Student: The target is the transcriptional regulator MntR from Caldisericota: MQYTKSIEDYLEAIFVVREQKGYVRVKDIADLLNVKLPSVTEIIKKMQESGLIEHTPYGEIKLTEIGENVGRNVWQKHKALYEFLKDYLKVDDDTAFKEACLIEHSVSQDTIEKLKEFLKNLEEK

The starting nanobody is: QLQLVESGGGLVQAGGSMRLSCAASRNILLYSVGWHRQAPGKQRELVAKILFTLIYYADSVKGRFTISRDNTKNTVYLQMNSLKVEDTAVYYCAAYEFGEDVTYWGQGTQVTVSS

A model of the two together, with the target as the first chain:
């Protein structure tokens, strides 16, 4: 199933926060994505209704298996694209980060794996 | 392979300040980067780490230590203020790469706080 860019960005953010802190609150997502708390709350409700997350009465957000797979995959695409743009093409840091965020929603996992292999081979020469 | 080099350690009197630096061999923006420390006879403990706006501090250093990064220099800093003898340890820079489940470690820098 293909999710919207916004949903994928939120799942990626939730995944990253969970990996960094072990614990995900609405405020963490708002801060990371630089969006207002009410906006986060609204989309969290939609993602819960779609089975992508579980949101407890105490404000904790937890990824479901499906949500985690999407978030993890988007993060992996982001990393590979950012490394390529920043470290190989020498795009400035802010531009590389922004463009990686935009491109990651439009490429397949297979393409990313091939990009990673290509970059690894360049390092070995 | 990501390489990390710590600097800035040394001897300081209690109540004093010290700044540690961790220079990375390549871009670390998407890594969780920070410091662990190990005092003699004790287990290594996480002190602080940073990824984007997500910062963690151990309770024992909160309010006294500040972690920051300079993206243009691939460097993460630990500003340590109001140092106590208990802060004496070898401080290791660490960078965690999500997805690969790998942590890269520096060789460590000694911080000694005298009373």
């Amino acid at each position: 199933m293909q999710y919207t860019k916004s949903i994928e960005d939120y799942l990626e953010a939730i995944f990253v926060v969970r990996e960094q802190k072990g614990y995900v609150r609405v405020k963490d997502i708002a801060d990371l994505l630089n969006v207002k708390l009410p906006s986060v709350t609204e989309i969290i409700k939609k993602m819960q209704e779609s089975g992508l997350i579980e949101h407890t009465p105490y404000g904790e957000i937890k990824l479901t298996e499906i949500g985690e797979n999407v978030g993890r995959n988007v993060w992996q695409k982001h990393k590979a694209l950012y490394e390529f743009l920043k470290d190989y093409l020498k795009v400035d840091d802010d531009t590389a980060f922004k463009e990686a965020c935009l491109i990651e929603h439009s490429v397949s996992q297979d393409t990313i794996e091939k990009l990673k292999e290509f970059l690894k081979n360049l390092e070995e020469k | 392979q990501l390489q990390l080099v710590e600097s800035g350690g040394g001897l300081v009197q209690a109540g004093g300040s010290m700044r540690l630096s961790c220079a990375a061999s390549r871009n670390i923006l998407l890594y969780s980067v920070g410091w662990h420390r190990q005092a003699p006879g004790k287990q290594r403990e996480l002190v602080a780490k940073i990824l984007f706006t997500l910062i963690y501090y151990a309770d024992s250093v909160k309010g006294r230590f500040t972690i920051s990064r300079d993206n243009t220099k691939n460097t993460v800093y630990l500003q340590m203020n109001s140092l106590k003898v208990e802060d004496t340890a070898v401080y290791y820079c660490a960078a965690y790469e999500f997805g690969e489940d790998v942590t890269y470690w520096g060789q460590g820098t000694q911080v000694t706080v005298s009373s």

Tutor: All structures and binding effects here are computed rather than measured, so they may be mistaken.

Student: With the starting nanobody as the template, what does Arg26Tyr do?

Tutor: It is predicted to diminish binding. The binder's Arg26, in CDR1, only grazes the target's Glu83. Tyrosine removes a positive charge near that acidic side chain, which may cost some attraction, but the variant cannot be placed reliably on the target, so this is an inference. The template keeps arginine.

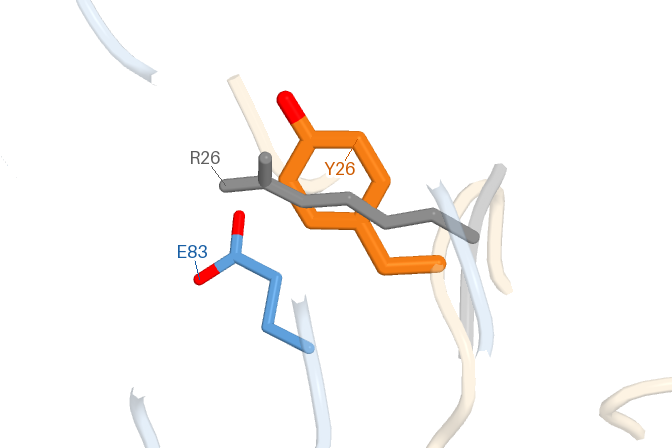
Arg26Tyr laid onto the template's pose near target Glu83, with the old side chain gray, the new one orange and target residues blue. These views use one predicted model apiece and draw its polar contacts as dashes; the description keeps to bonds found in a majority of the models.

Student: What about Leu30Thr/Ile50Thr/Tyr96Lys?

Tutor: That variant underperforms in silico and is set aside. In the template, CDR1's Leu30 nestles against the target's Trp75, His78, Lys79 and Tyr82. Binder Ile50 just brushes target Gln20, and binder Tyr96 has no lasting contact. A short, polar threonine probably fills Leu30's largely aromatic pocket poorly, although with three mutations and no dependable model, none can be singled out.

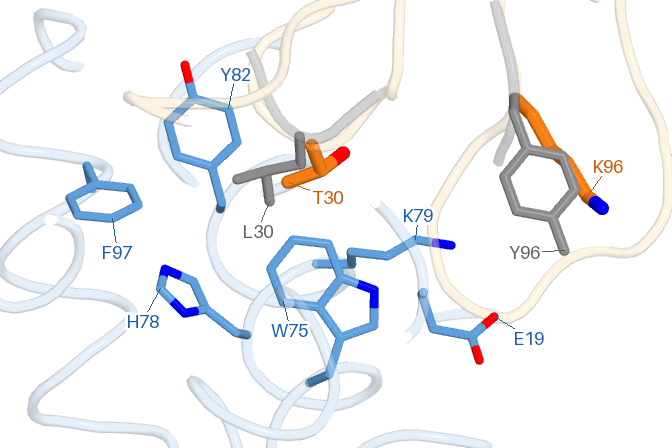
Leu30Thr and Tyr96Lys laid onto the template's pose, with target Glu19, Trp75, His78, Lys79, Tyr82 and Phe97.

Student: How does Arg26Ala/Ser32Lys fare?

Tutor: Predicted binding is reduced, so the template stands. Besides removing the arginine near target Glu83, this step replaces CDR1's Ser32, whose hydroxyl hydrogen-bonds to target Gln20, with a long, charged side chain. The variant's binding position is uncertain, and this pair alone cannot tell us which mutation matters.

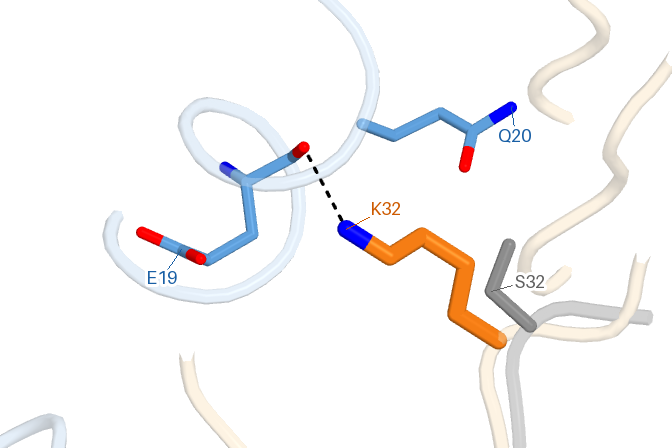
Ser32Lys from the double mutant, beside target Glu19 and Gln20.

Student: And Ser32Lys by itself?

Tutor: It too is expected to hurt, even with the binder's Arg26 intact. One might imagine lysine pairing with the target's nearby Glu19, but no reliable arrangement emerges. The site probably suits a small group that can hydrogen-bond to target Gln20 at close range. Serine stays.

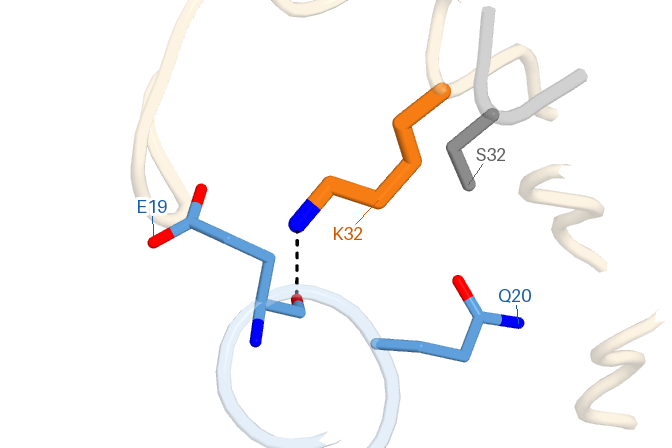
Ser32Lys alone, beside target Glu19 and Gln20.

Student: What happens with Leu51Glu/Tyr96Gly?

Tutor: The modelled interface deteriorates, and neither mutation is kept. CDR2's Leu51 rests on the target's Val16 and Gln20, where glutamate would have to shed water to sit against a partly nonpolar surface. Glycine at binder position 96 could also loosen CDR3. Either might explain why the variant has no well-defined placement.

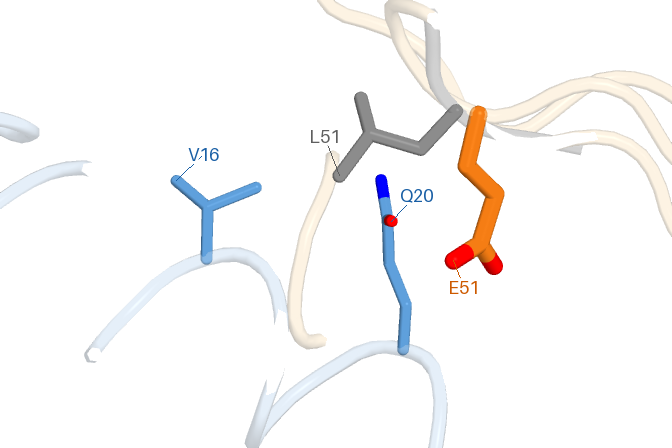
Leu51Glu next to target Val16 and Gln20.

Student: What does Phe52Leu do?

Tutor: Predicted binding is essentially unchanged. CDR2's Phe52 spans the target's Leu32, Trp75 and Phe97, whereas the smaller leucine reaches only Leu32. The aromatic contacts seem dispensable so long as a hydrophobic side chain remains. With no gain, the template retains phenylalanine.

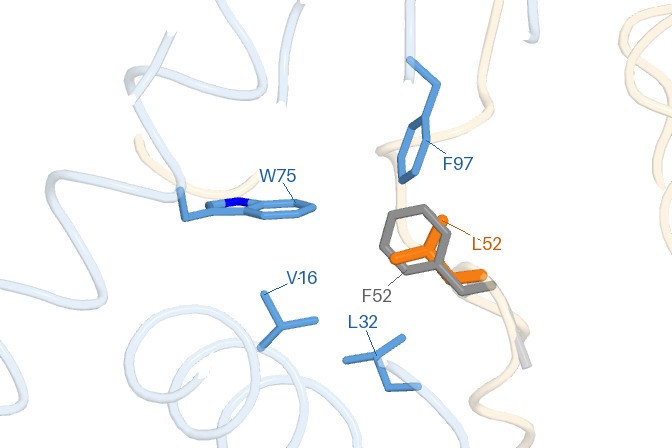
Phe52Leu among target Val16, Leu32, Trp75 and Phe97.

Student: And Asn27Ile/Thr53Val?

Tutor: The pair is predicted to diminish binding and is dropped. CDR1's Asn27 lies against target Tyr82 and hydrogen-bonds to both it and target Asp93, bonds that an isoleucine side chain cannot make. Binder Thr53 merely skims the target's Asp31 and Leu32. Losing the polar group at 27 is a plausible cause, but it is not isolated, and the new contacts are unresolved.

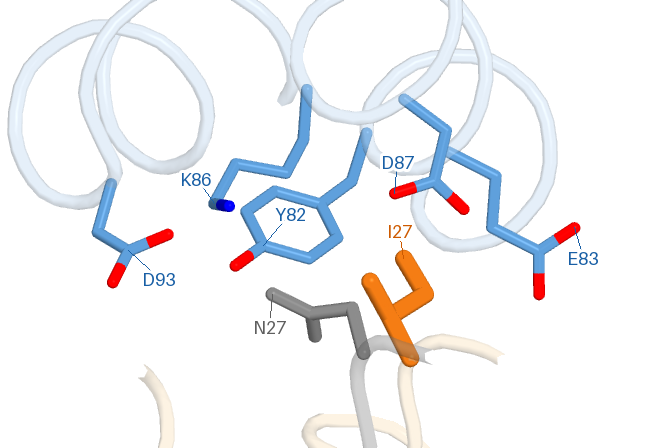
Asn27Ile with target Tyr82, Glu83, Lys86, Asp87 and Asp93.

Student: Back at binder position 52, what about Phe52Asn?

Tutor: It underperforms the template in silico, so phenylalanine remains. The ring's contacts with target Leu32, Trp75 and Phe97 give way to no convincing fit. Asparagine is close in size to leucine, which is tolerated, so polarity is the likelier problem: an amide gives up hydrogen bonds to water and gains little from a greasy patch.

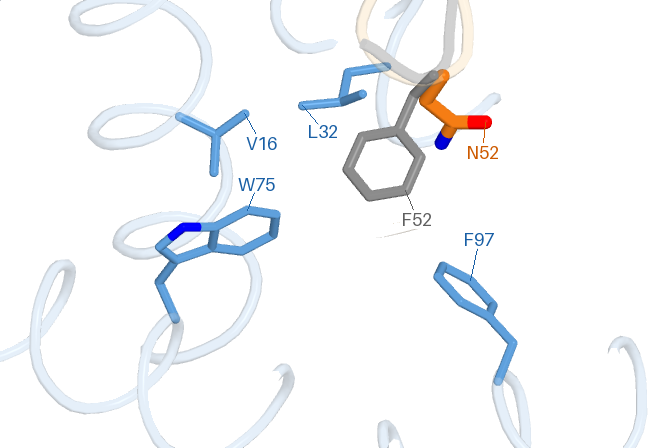
Phe52Asn among target Val16, Leu32, Trp75 and Phe97.

Student: How does Leu29Tyr compare?

Tutor: It leaves predicted binding about the same. At this CDR1 position, leucine and tyrosine both lean on the target's Tyr82 and Phe97. Those rings apparently accept an aliphatic or an aromatic partner, and the added hydroxyl finds no hydrogen bond to the target. The template keeps leucine.

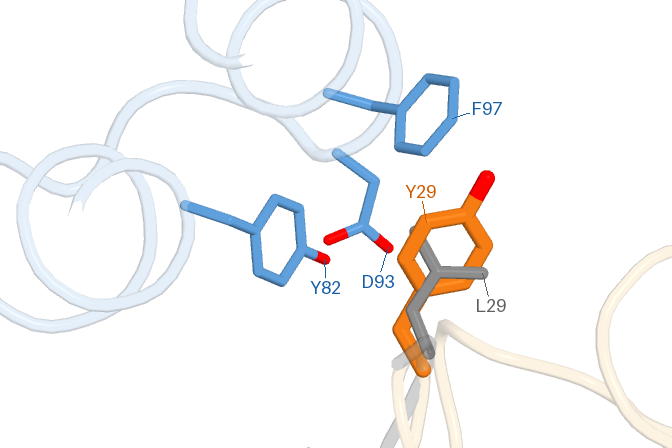
Leu29Tyr beside target Tyr82, Asp93 and Phe97.

Student: And Leu30Met?

Tutor: This mutation is predicted to boost binding greatly, and the variant becomes the template. Methionine keeps leucine's contacts with the target's Trp75, His78, Lys79 and Tyr82 and also reaches Phe97. Its longer, flexible chain and polarizable sulfur probably fit these rings more closely. Elsewhere, binder Phe98 gains contact with target Val16, while binder Asp101 comes near the like-charged target Glu19, a possible repulsion that seems outweighed.

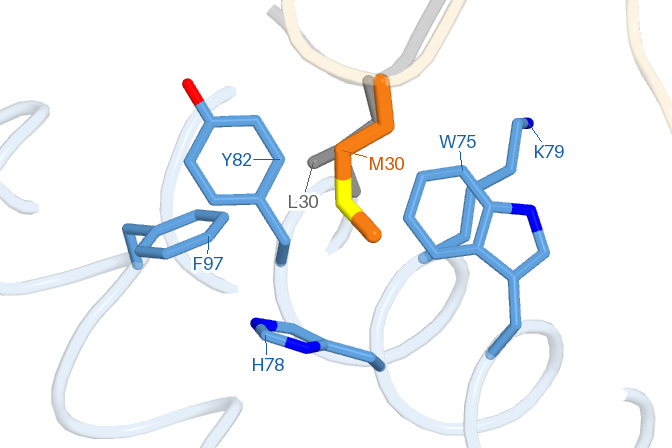
Leu30Met surrounded by target Trp75, His78, Lys79, Tyr82 and Phe97.

Student: On that template, what does Arg26Asn/Met30Asn/Phe98Leu do?

Tutor: Predicted binding is sharply reduced, and none of these is carried forward. In the template, binder Arg26 now forms a salt bridge with target Glu123, and CDR3's Phe98 covers the target's Phe15, Val16, Glu19 and Trp75. This step removes that charge, shrinks that cover and swaps the binder's pocket-filling Met30 for an amide. The polar swap is a natural suspect, but the effects cannot be separated, and the modelled complex is unreliable.

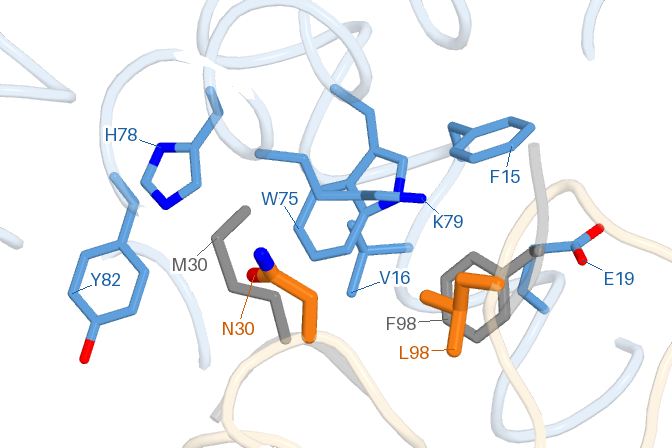
Phe98Leu and Met30Asn with target Phe15, Val16, Glu19, Trp75, His78, Lys79 and Tyr82.

Student: What about Lys49Ile?

Tutor: It is expected to hurt badly. CDR2's Lys49 lies along target Gln20 and hydrogen-bonds to its backbone. Isoleucine is shorter, branched and has no side-chain donor, so it presumably cannot replace that anchor, and the variant settles into no clear position. Lysine is retained.

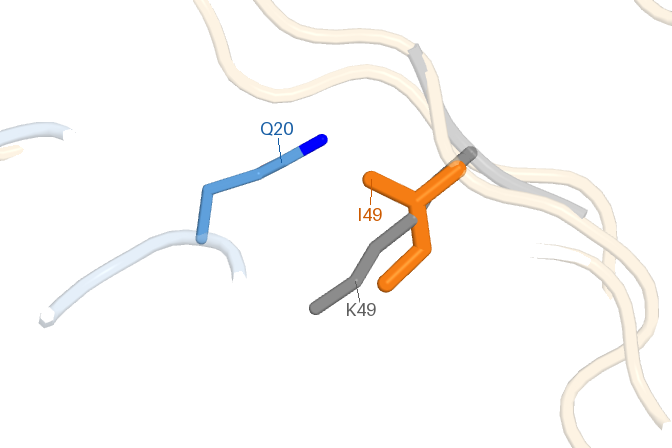
Lys49Ile laid onto the template's pose beside target Gln20.

Student: And Leu51Ser?

Tutor: The modelled interface deteriorates severely, so leucine stays. Serine is probably too small and polar to cover the target's Val16 and Gln20 as leucine does, though its own contacts cannot be assigned. Unlike the earlier step with glutamate, this isolates binder position 51 and suggests that nonpolar bulk matters there.

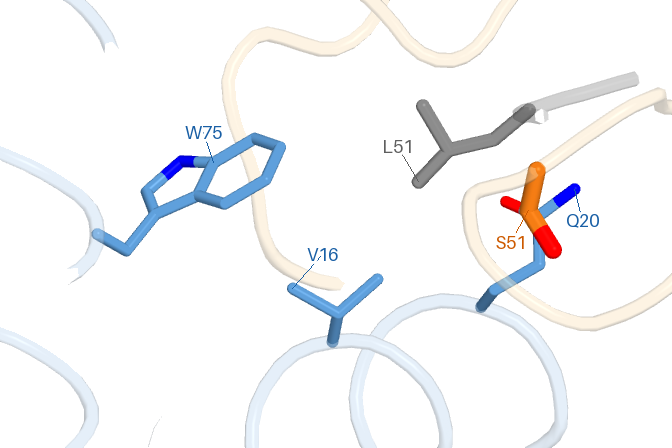
Leu51Ser laid onto the template's pose, with target Val16, Gln20 and Trp75.

Student: What comes of Phe98Glu/Gly99Asp?

Tutor: It underperforms in silico and is not adopted. Both new carboxylates form salt bridges with target Lys79. Binder Glu98 also hydrogen-bonds to target Trp75, and binder Asp99 presses on target Gln76, which glycine hardly reaches. However, the phenylalanine's broad packing disappears, as do the salt bridges from binder Arg26 and Glu100 to target Glu123 and Lys116, respectively, and binder Glu97's packing against target Lys79. The new polar contacts apparently fail to repay those losses.

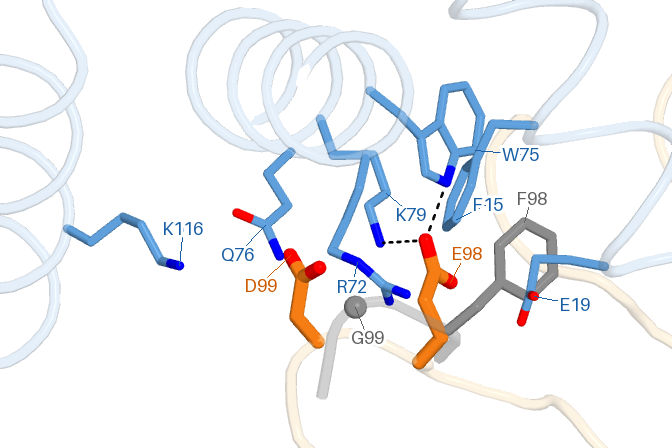
Phe98Glu/Gly99Asp with target Phe15, Glu19, Arg72, Trp75, Gln76, Lys79 and Lys116.

Student: How about Tyr56Ile/Gly99Leu?

Tutor: Predicted binding is improved, and both mutations enter the template. CDR2's Tyr56 has no persistent contact, whereas isoleucine meets target Lys21. In CDR3, Gly99 only grazes the target's Arg72 and Gln76, while leucine lies against Trp75 and Gln76. Binder Leu54 also picks up target Val16. The salt bridges to target Glu123 and Lys116 are lost here too, and binder Phe98 leaves target Trp75. Added nonpolar packing plausibly compensates, though neither mutation can take sole credit.

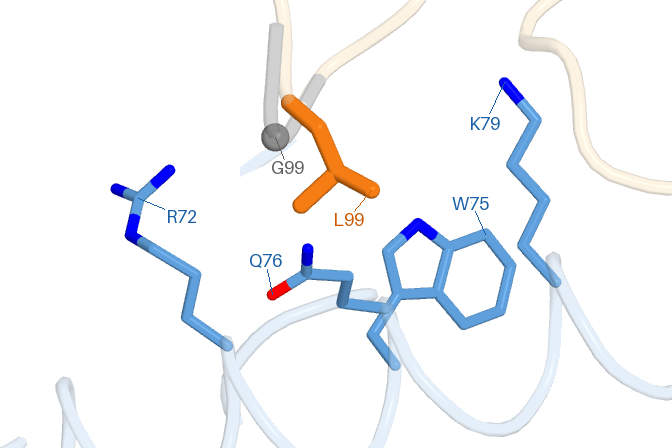
Gly99Leu beside target Arg72, Trp75, Gln76 and Lys79.

Student: And Asn27Ser/Glu97Asp/Phe98Leu?

Tutor: This variant outperforms the template in silico and replaces it. Binder Ser27 still touches target Tyr82 but trades asparagine's hydrogen bond there for side-chain and backbone bonds to target Asp87. Binder Asp97 forms a salt bridge with target Lys79, which the template's glutamate only rests against. At binder position 98, phenylalanine's contacts with target Val16, Glu19 and Gln20 become leucine's with Phe15, Val16, Glu19 and Trp75.

Elsewhere, binder Tyr31 hydrogen-bonds to target Lys79, binder Leu54 reaches target Leu32, and the backbone of framework Asn71 bonds to target Lys86. The gain belongs to the combination, but it suggests that Phe98Leu is not the main trouble in Arg26Asn/Met30Asn/Phe98Leu.

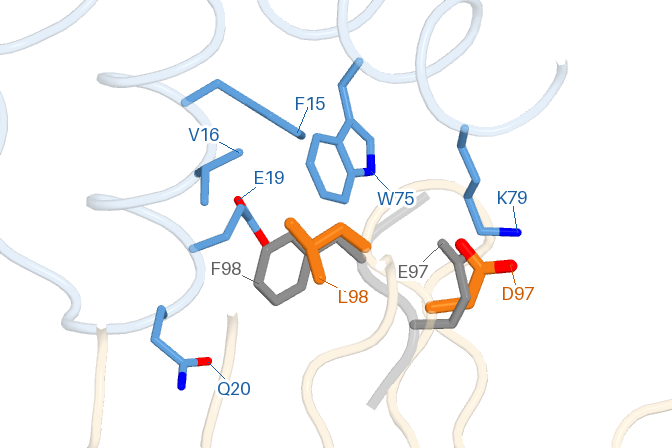
Phe98Leu and Glu97Asp with target Phe15, Val16, Glu19, Gln20, Trp75 and Lys79.

Student: Which design is best overall?

Tutor: The one carrying Asn27Ser/Leu30Met/Tyr56Ile/Glu97Asp/Phe98Leu/Gly99Leu. It far outperforms the start in silico, and its interface is confidently modelled. Its sequence is: QLQLVESGGGLVQAGGSMRLSCAASRSILMYSVGWHRQAPGKQRELVAKILFTLIIYADSVKGRFTISRDNTKNTVYLQMNSLKVEDTAVYYCAAYDLLEDVTYWGQGTQVTVSS

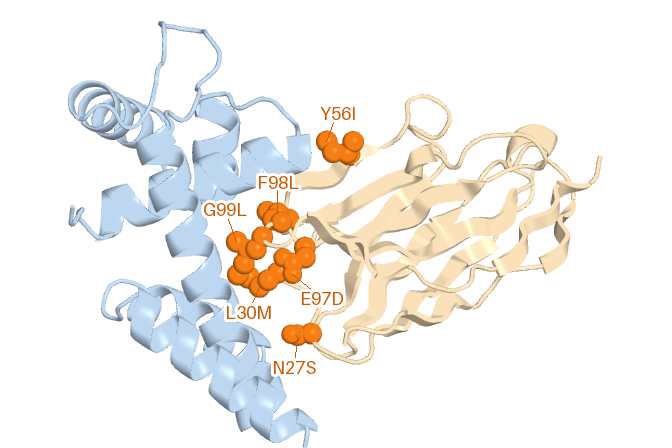
The final complex, with the target pale blue, the binder pale orange and side chains that differ from the start as orange spheres.

Student: So what does this target want from a binder?

Tutor: The predictions favor hydrophobic side chains against its helices. The clearest case is methionine at binder position 30, among the target's Trp75, His78, Tyr82 and Phe97. They also favor leucine at binder position 51, and accept phenylalanine or leucine at 52 and leucine or tyrosine at 29. Isoleucine at 56 and leucines at 98 and 99 are supported only in combinations.

Around that packing, they favor specific polar partners: binder Ser32 and Lys49 for target Gln20 and, again within a combination, binder Ser27 for target Asp87 and binder Asp97 for target Lys79.

They argue against lysine at binder position 32, isoleucine at 49 and small polar residues at 51 or 52. Less directly, they disfavor polar residues at 30 and an acidic pair at 98 and 99, even when that pair makes new salt bridges.